Minibinder design against a DjlA N-terminal domain-containing protein

The target is a co-chaperone DjlA N-terminal domain-containing protein from the Bacteroidota/Chlorobiota group. The site is a mostly helical surface where many acidic side chains surround a few aromatic and aliphatic ones. All structures and outcomes here come from computation, with nothing measured in the lab.

Target sequence: MEINQFTKDEKLALVGLIEHLLMADNVVSYEETEALRNVVSELGEHDYRSLIHDYKSIIENIDSFKQFLMNIERQEAREVIYGTLFEIAEADFFDENESELLDWLAKEWDLDISINKDETSI

Starting binder, 69 residues: SSAESRRFRRRIILILYYIARKAYRRRRKEILGRGGEDTEERLERLYRYFKRFFRILKSMMRDVLREEA

Predicted complex (target, then binder):
């Protein structure tokens, strides 16, 4: 599944996550990362910037962004979005707050990649 | 099917990334907690070790994300 097959909401989720997690603390510059350049190329620069505008105009706080992300239901899109964030991220990893958001997202989106201590309460 | 195979491989790569990220962060926290004059050198060695592994995983994910059906 390719990004150009995403719905507008799926594209907004991808771009919003990139902006929130990767650009806000200057972990990644979109001009410096081939993976990010590929995302911008697939969306088109106009659409990419428009999606950033939409994200910033809709997202008042982390809770409203989480509510929006919960509405993304297509499992393959969830997987591609999460994999794309991983592809863009530098080797340095996300900080503690960003890691918490990514862990929450993996569980909320049922990605089945978090198998640690949480399985003790079956 | 080739679509199911791609989806399965994406999941495996994500699982490996998640495990490796947690291991790296745990080891980094342990080195920082211990302290000492060699802390920076130990952190640099840890980073180089995991950087190689993450580069492999990122390359695999890039290939899977760009595969045709």
């Amino acid at each position: 599944m390719e990004i150009n097959q995403f719905t507008k909401d799926e594209k907004l989720a991808l771009v919003g996550l990139i902006e929130h997690l990767l650009m806000a603390d200057n972990v990644v510059s979109y001009e410096e990362t081939e993976a990010l350049r590929n995302v911008v190329s697939e969306l088109g620069e106009h659409d990419y910037r428009s999606l950033i505008h939409d994200y910033k105009s809709i997202i008042e706080n982390i809770d409203s962004f989480k509510q929006f992300l919960m509405n993304i239901e297509r499992q393959e899109a969830r997987e591609v979005i999460y994999g794309t964030l991983f592809e863009i991220a530098e080797a340095d990893f996300f900080d503690e707050n960003e890691s918490e958001l990514l862990d929450w997202l993996a569980k909320e989106w049922d990605l089945d990649i978090s198998i640690n201590k949480d399985e003790t309460s079956i | 099917s080739s679509a199911e195979s791609r989806r399965f491989r994406r999941r495996i790569i994500l699982i490996l990334y998640y495990i490796a990220r947690k291991a790296y962060r745990r080891r980094r926290k342990e080195i920082l907690g211990r302290g000492g004059e060699d802390t920076e050198e130990r952190l640099e060695r840890l980073y180089r070790y995991f950087k190689r592994f993450f580069r492999i995983l990122k390359s695999m994910m890039r290939d899977v994300l760009r595969e045709e059906a």

The binder meets the site with two helices. Every mutation is in the binder and is judged against the baseline, the best design up to that point.

1. K58F replaces a helix 2 lysine that lies against target F86 and E87 and hydrogen-bonds to the backbone of target A89. The design ranks lower, and the model cannot place it with confidence. Phenylalanine has neither a charge nor a hydrogen-bond donor, which may matter on this acidic surface.

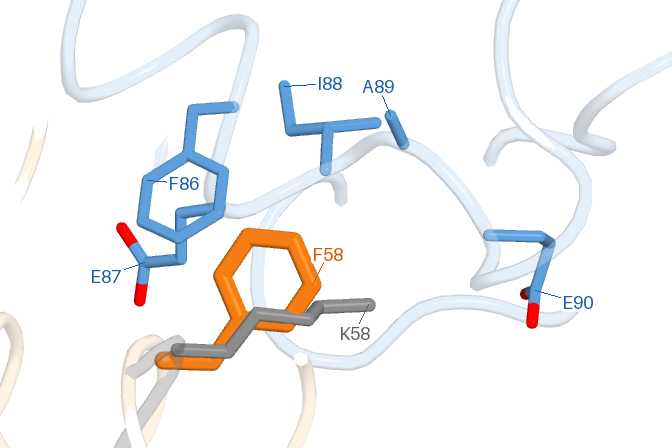
K58F laid onto the baseline pose near target F86, E87 and A89, with the old side chain gray, the new one orange and target residues blue. Each close-up shows one of several predicted models, with close polar atoms joined by dashes; only those that persist from model to model count as bonds in the text.

2. K58Y swaps the same lysine, with the same contacts, for an aromatic bearing a hydroxyl. It comes out behind in the prediction, again without a reliable pose. A donor on a rigid ring seems a poor substitute for a flexible, charged chain.

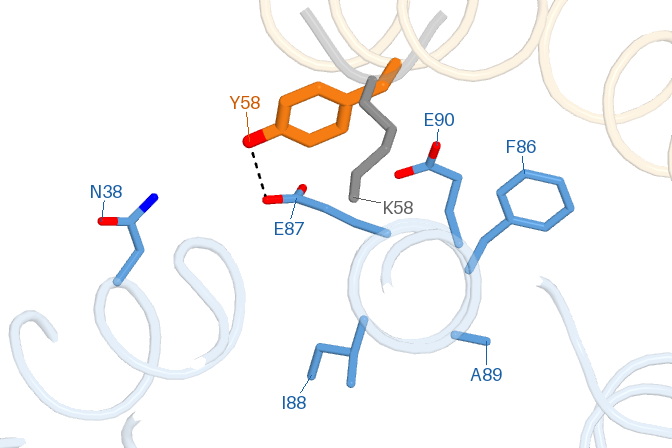
K58Y near target F86, E87 and A89.

3. M61N changes a helix 2 methionine that rests on target G83 and F86. Predicted binding is weaker and the placement is uncertain. Asparagine is probably too short and polar to cover the flat spot over the glycine.

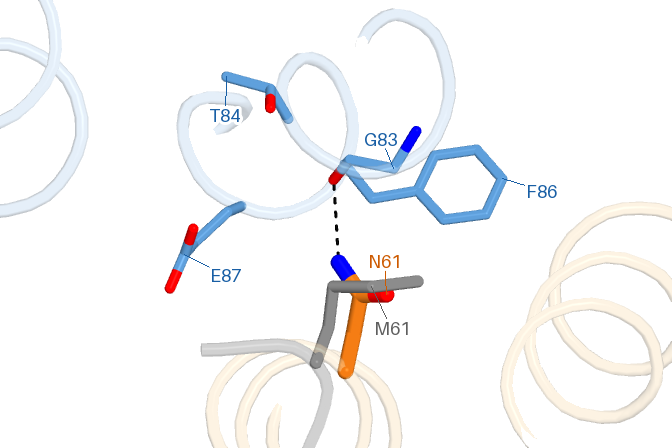
M61N near target G83 and F86.

4. Y18F removes the hydroxyl from a helix 1 tyrosine that hydrogen-bonds to target D103 and also touches I113 and S114. The design is predicted to bind much more tightly and becomes the baseline. The ring now sits against target Y82, A106, L111 and D112, while binder R25 gains a salt bridge to D103. Losing the hydroxyl apparently lets the ring settle into a largely nonpolar pocket.

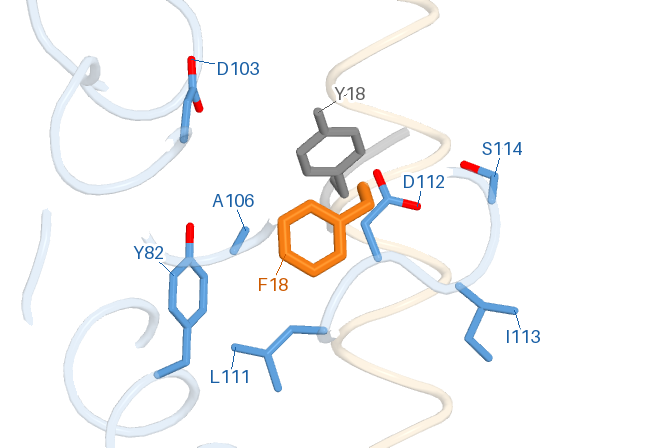
Y18F among target Y82, D103, A106 and L111.

5. I15S shortens a helix 1 isoleucine in contact with target I113. The ranking is essentially unchanged, and the baseline stays. Serine only grazes I113, so this hydrophobic contact appears to contribute little.

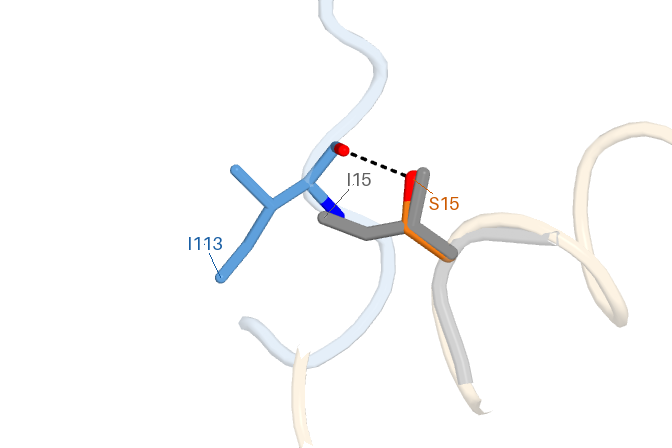
I15S beside target I113.

6. K58E reverses the charge of the lysine that touches target F86 and bonds to the A89 backbone. By the model, the design is far less likely to bind, and no dependable pose emerges. Repulsion from target E87 and E90 plausibly adds to the cost of losing the lysine.

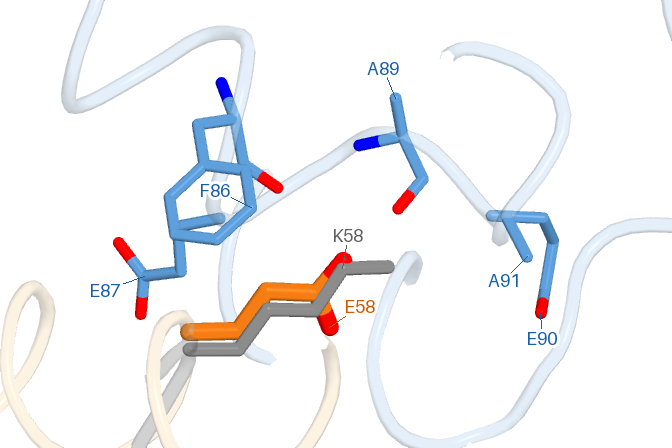
K58E laid onto the baseline pose near target F86, E87, A89 and E90.

7. R10K alters a helix 1 arginine that forms salt bridges with target E76 and E79 and leans on V80. This design ranks lower. The lysine makes neither bridge and merely brushes target M1 and V80, while binder R66 switches from target E87 to E34. Keeping the charge does not preserve the contacts, though their loss may not be the whole explanation.

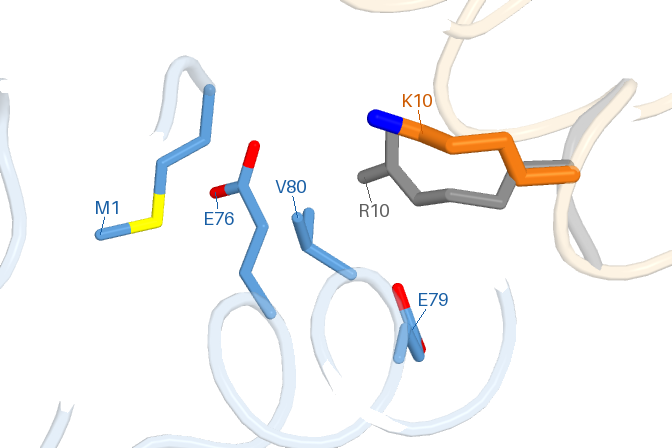
R10K near target M1, E76, E79 and V80.

8. K58M puts an uncharged chain of similar length in place of the lysine at target F86 and A89. It is predicted to bind more weakly. Methionine packs against target F86 and E90 but loses the backbone hydrogen bond. Taken together, the substitutions here suggest that a flexible chain helps hold the pose and that the charged amine adds something more.

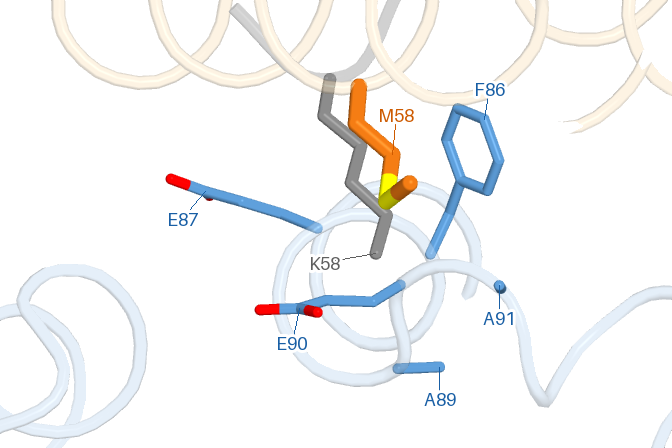
K58M near target F86, A89 and E90.

9. Y17F takes the hydroxyl off a helix 1 tyrosine lying against target F86 and F93. The prediction comes out level, so the tyrosine is kept. Phenylalanine retains both contacts, suggesting that the hydroxyl is dispensable.

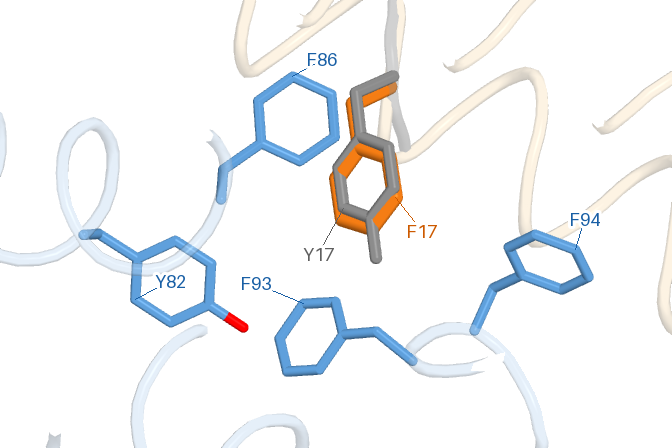
Y17F beside target F86 and F93.

10. Y17L replaces that same ring, next to target F86 and F93, with a branched aliphatic chain. Predicted binding is much weaker. Leucine reaches F86 but not F93, and binder R25 and Y47 also lose contacts. Since tyrosine and phenylalanine both serve, the position probably needs an aromatic ring's breadth.

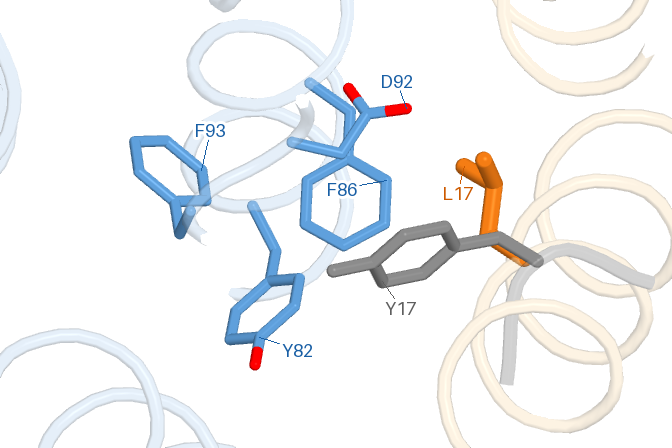
Y17L near target F86 and F93.

11. K22Y changes a helix 1 lysine that only skims target S114. The design ranks about even with the baseline and is not carried forward. Tyrosine finds no lasting partner, as expected for a position at the edge of the interface.

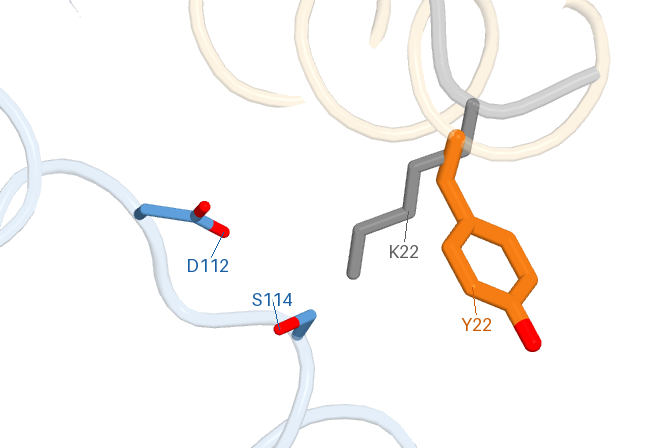
K22Y near target D112 and S114.

12. R66D reverses the charge of a helix 2 arginine that touches target N38 and pairs with E87. The design falls behind in the prediction. Aspartate sits close to E87, likely turning attraction into repulsion, and binder R10 loses its bridge to target E79.

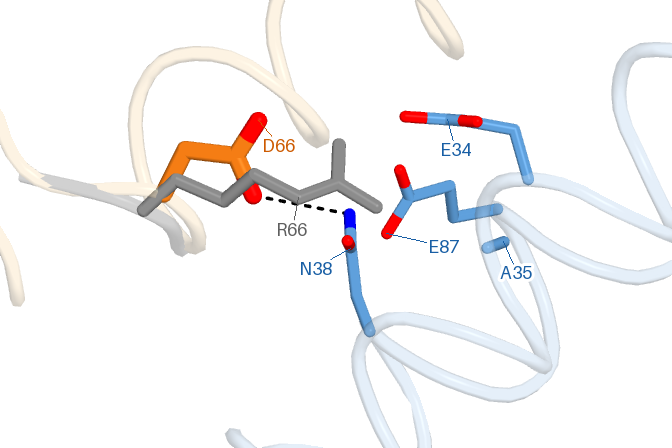
R66D near target E34, N38 and E87.

13. R7H replaces a helix 1 arginine that lies along target E76 and makes a salt bridge with E79. The model finds this design less likely to bind. Histidine offers only a hydrogen bond to E79, and the bridge from binder R10 to E79 also disappears. A shorter, mostly neutral side chain seems less suited to this pair of glutamates.

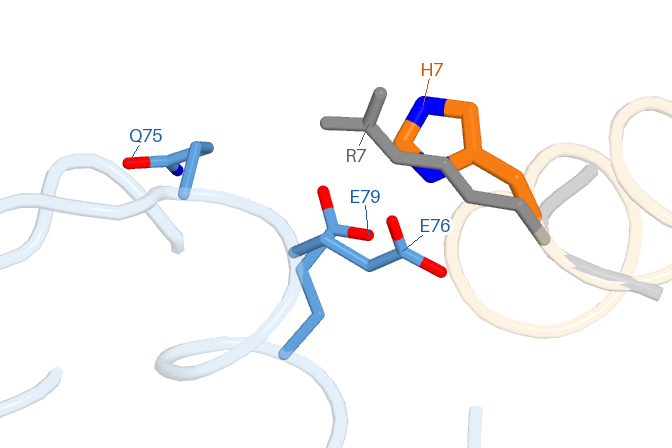
R7H near target E76 and E79.

14. F18R puts arginine in place of the ring nestled among target Y82, A106, L111 and D112. It ranks far lower. Arginine forms salt bridges with target D103 and D112, hydrogen-bonds to Y82 and still touches A106, but it loses L111. The new polar contacts probably cannot repay the cost of placing a charge in this pocket, which also favors phenylalanine over tyrosine.

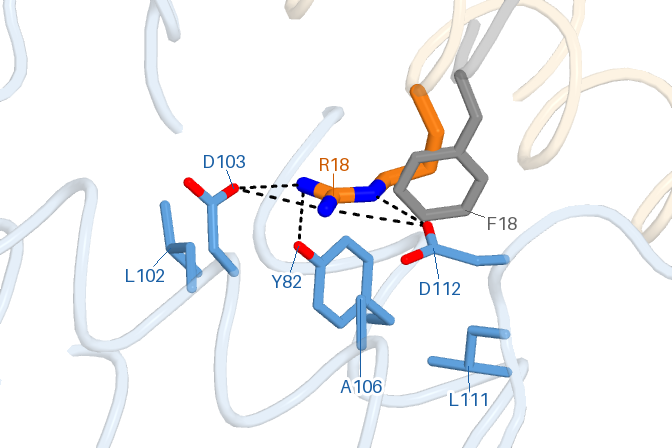
F18R among target Y82, D103, A106, L111 and D112.

15. R11Q neutralizes a helix 1 arginine that both packs and pairs with target E79. Predicted binding hardly changes, and the arginine stays. Glutamine keeps the packing and donates a hydrogen bond, which may suffice with binder R7 nearby to supply charge.

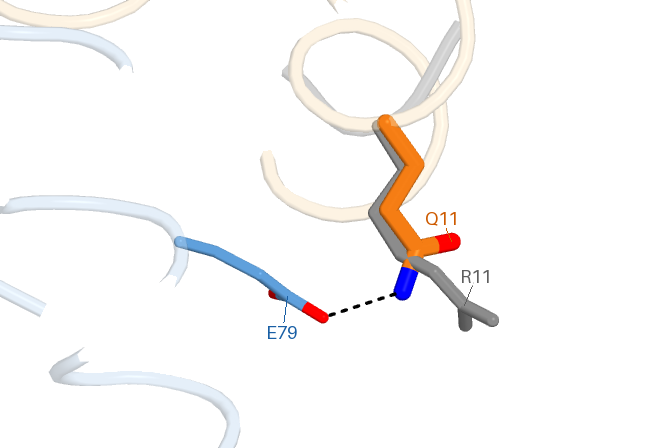
R11Q beside target E79.

16. R10I gives a nonpolar side chain to the position that bridges target E76 and E79 and touches V80. The design ties with the baseline and is not adopted. Isoleucine packs against E79, and binder L14 gains contact with target Y82. The salt bridges therefore look dispensable; packing may compensate, but the contacts do not clearly explain why isoleucine fares better than lysine.

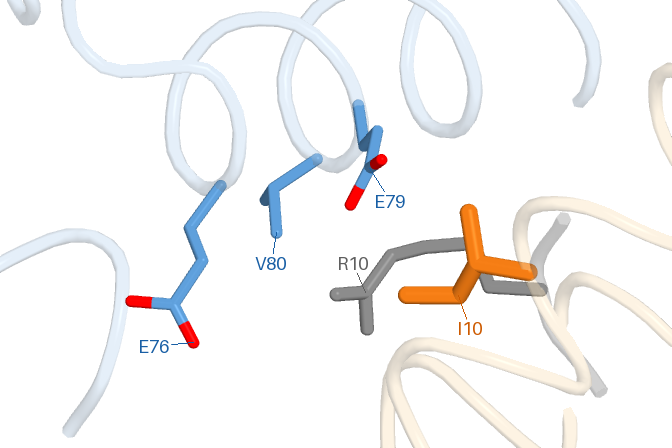
R10I near target E76, E79 and V80.

17. Y47R changes a helix 2 tyrosine resting on target A91 and F94. The ranking holds steady, leaving the baseline as it is. Arginine makes just a glancing contact with target D95, so the tyrosine's packing appears to matter little.

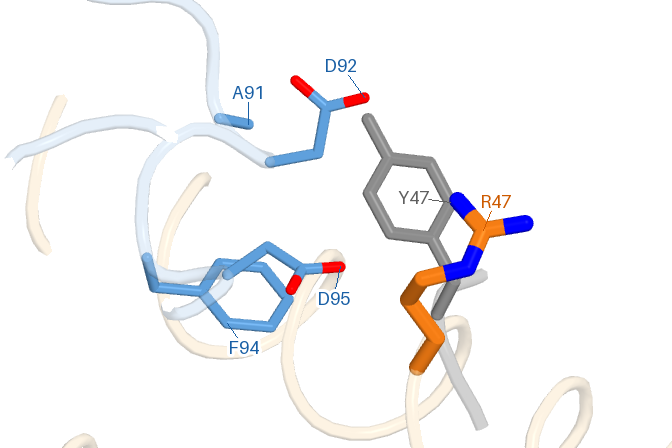
Y47R near target A91, F94 and D95.

18. L65R replaces a helix 2 leucine in only faint contact with target V80, G83, T84 and E87. The design comes out ahead in the prediction and becomes the baseline. Arginine forms a salt bridge with E87. Binder K58 and R66 gain bridges to target E32 and E34, while binder R10 loses both of its own. The gain plausibly comes from trading an underused hydrophobic residue for a charge that complements the surface.

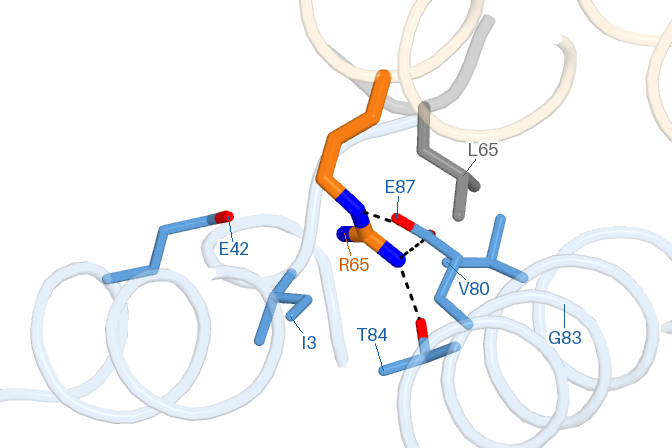
L65R near target V80, G83, T84 and E87.

19. L14F enlarges a helix 1 leucine that sits against target Y82. The design is predicted to bind far more weakly and is dropped. Phenylalanine touches target E79, Y82 and G83, while binder K58 loses its bridge to target E32. Despite the added contacts, the ring may be too bulky for the gap.

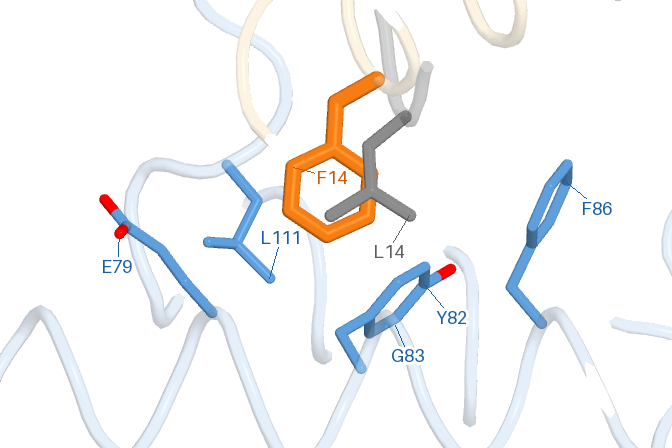
L14F among target E79, Y82 and G83.

The best design overall is design 18, which carries Y18F and L65R. It ranks far higher than the starting binder, and its interface is predicted with confidence.

Final sequence: SSAESRRFRRRIILILYFIARKAYRRRRKEILGRGGEDTEERLERLYRYFKRFFRILKSMMRDVRREEA

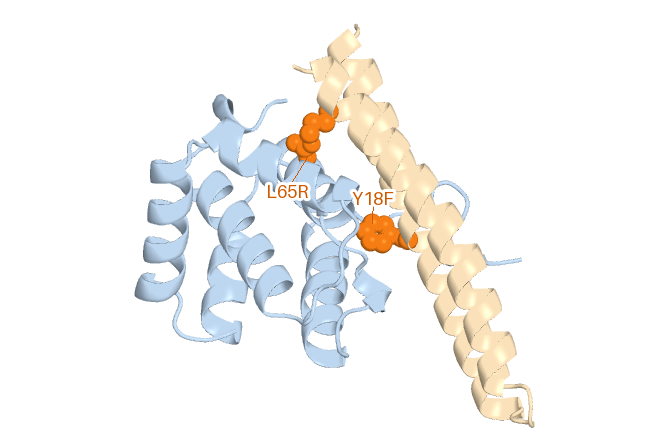
The final complex, with the target pale blue, the binder pale orange and the mutated side chains F18 and R65 as orange spheres.

The predictions favor a closely fitted nonpolar center. Binder position 18 does best with phenylalanine in the pocket of target Y82, A106 and L111, and position 17 needs an aromatic ring against target F86. Leucine suits position 14 beside target Y82, and methionine suits position 61 over target G83 and F86.

Around this center, the model prefers long, positive side chains: binder R7 at target E79, K58 at target E32 and F86, R65 at target E87, and R66 at target E34. Binder positions 11, 15, 22 and 47 tolerate the substitutions tried, and position 10 accepts isoleucine but not lysine.

The changes to avoid, by these predictions, are acidic residues at binder positions 58 and 66, neutral replacements for K58, histidine at 7, a hydroxyl or positive charge at 18, leucine at 17, a short polar chain at 61 and extra bulk at 14.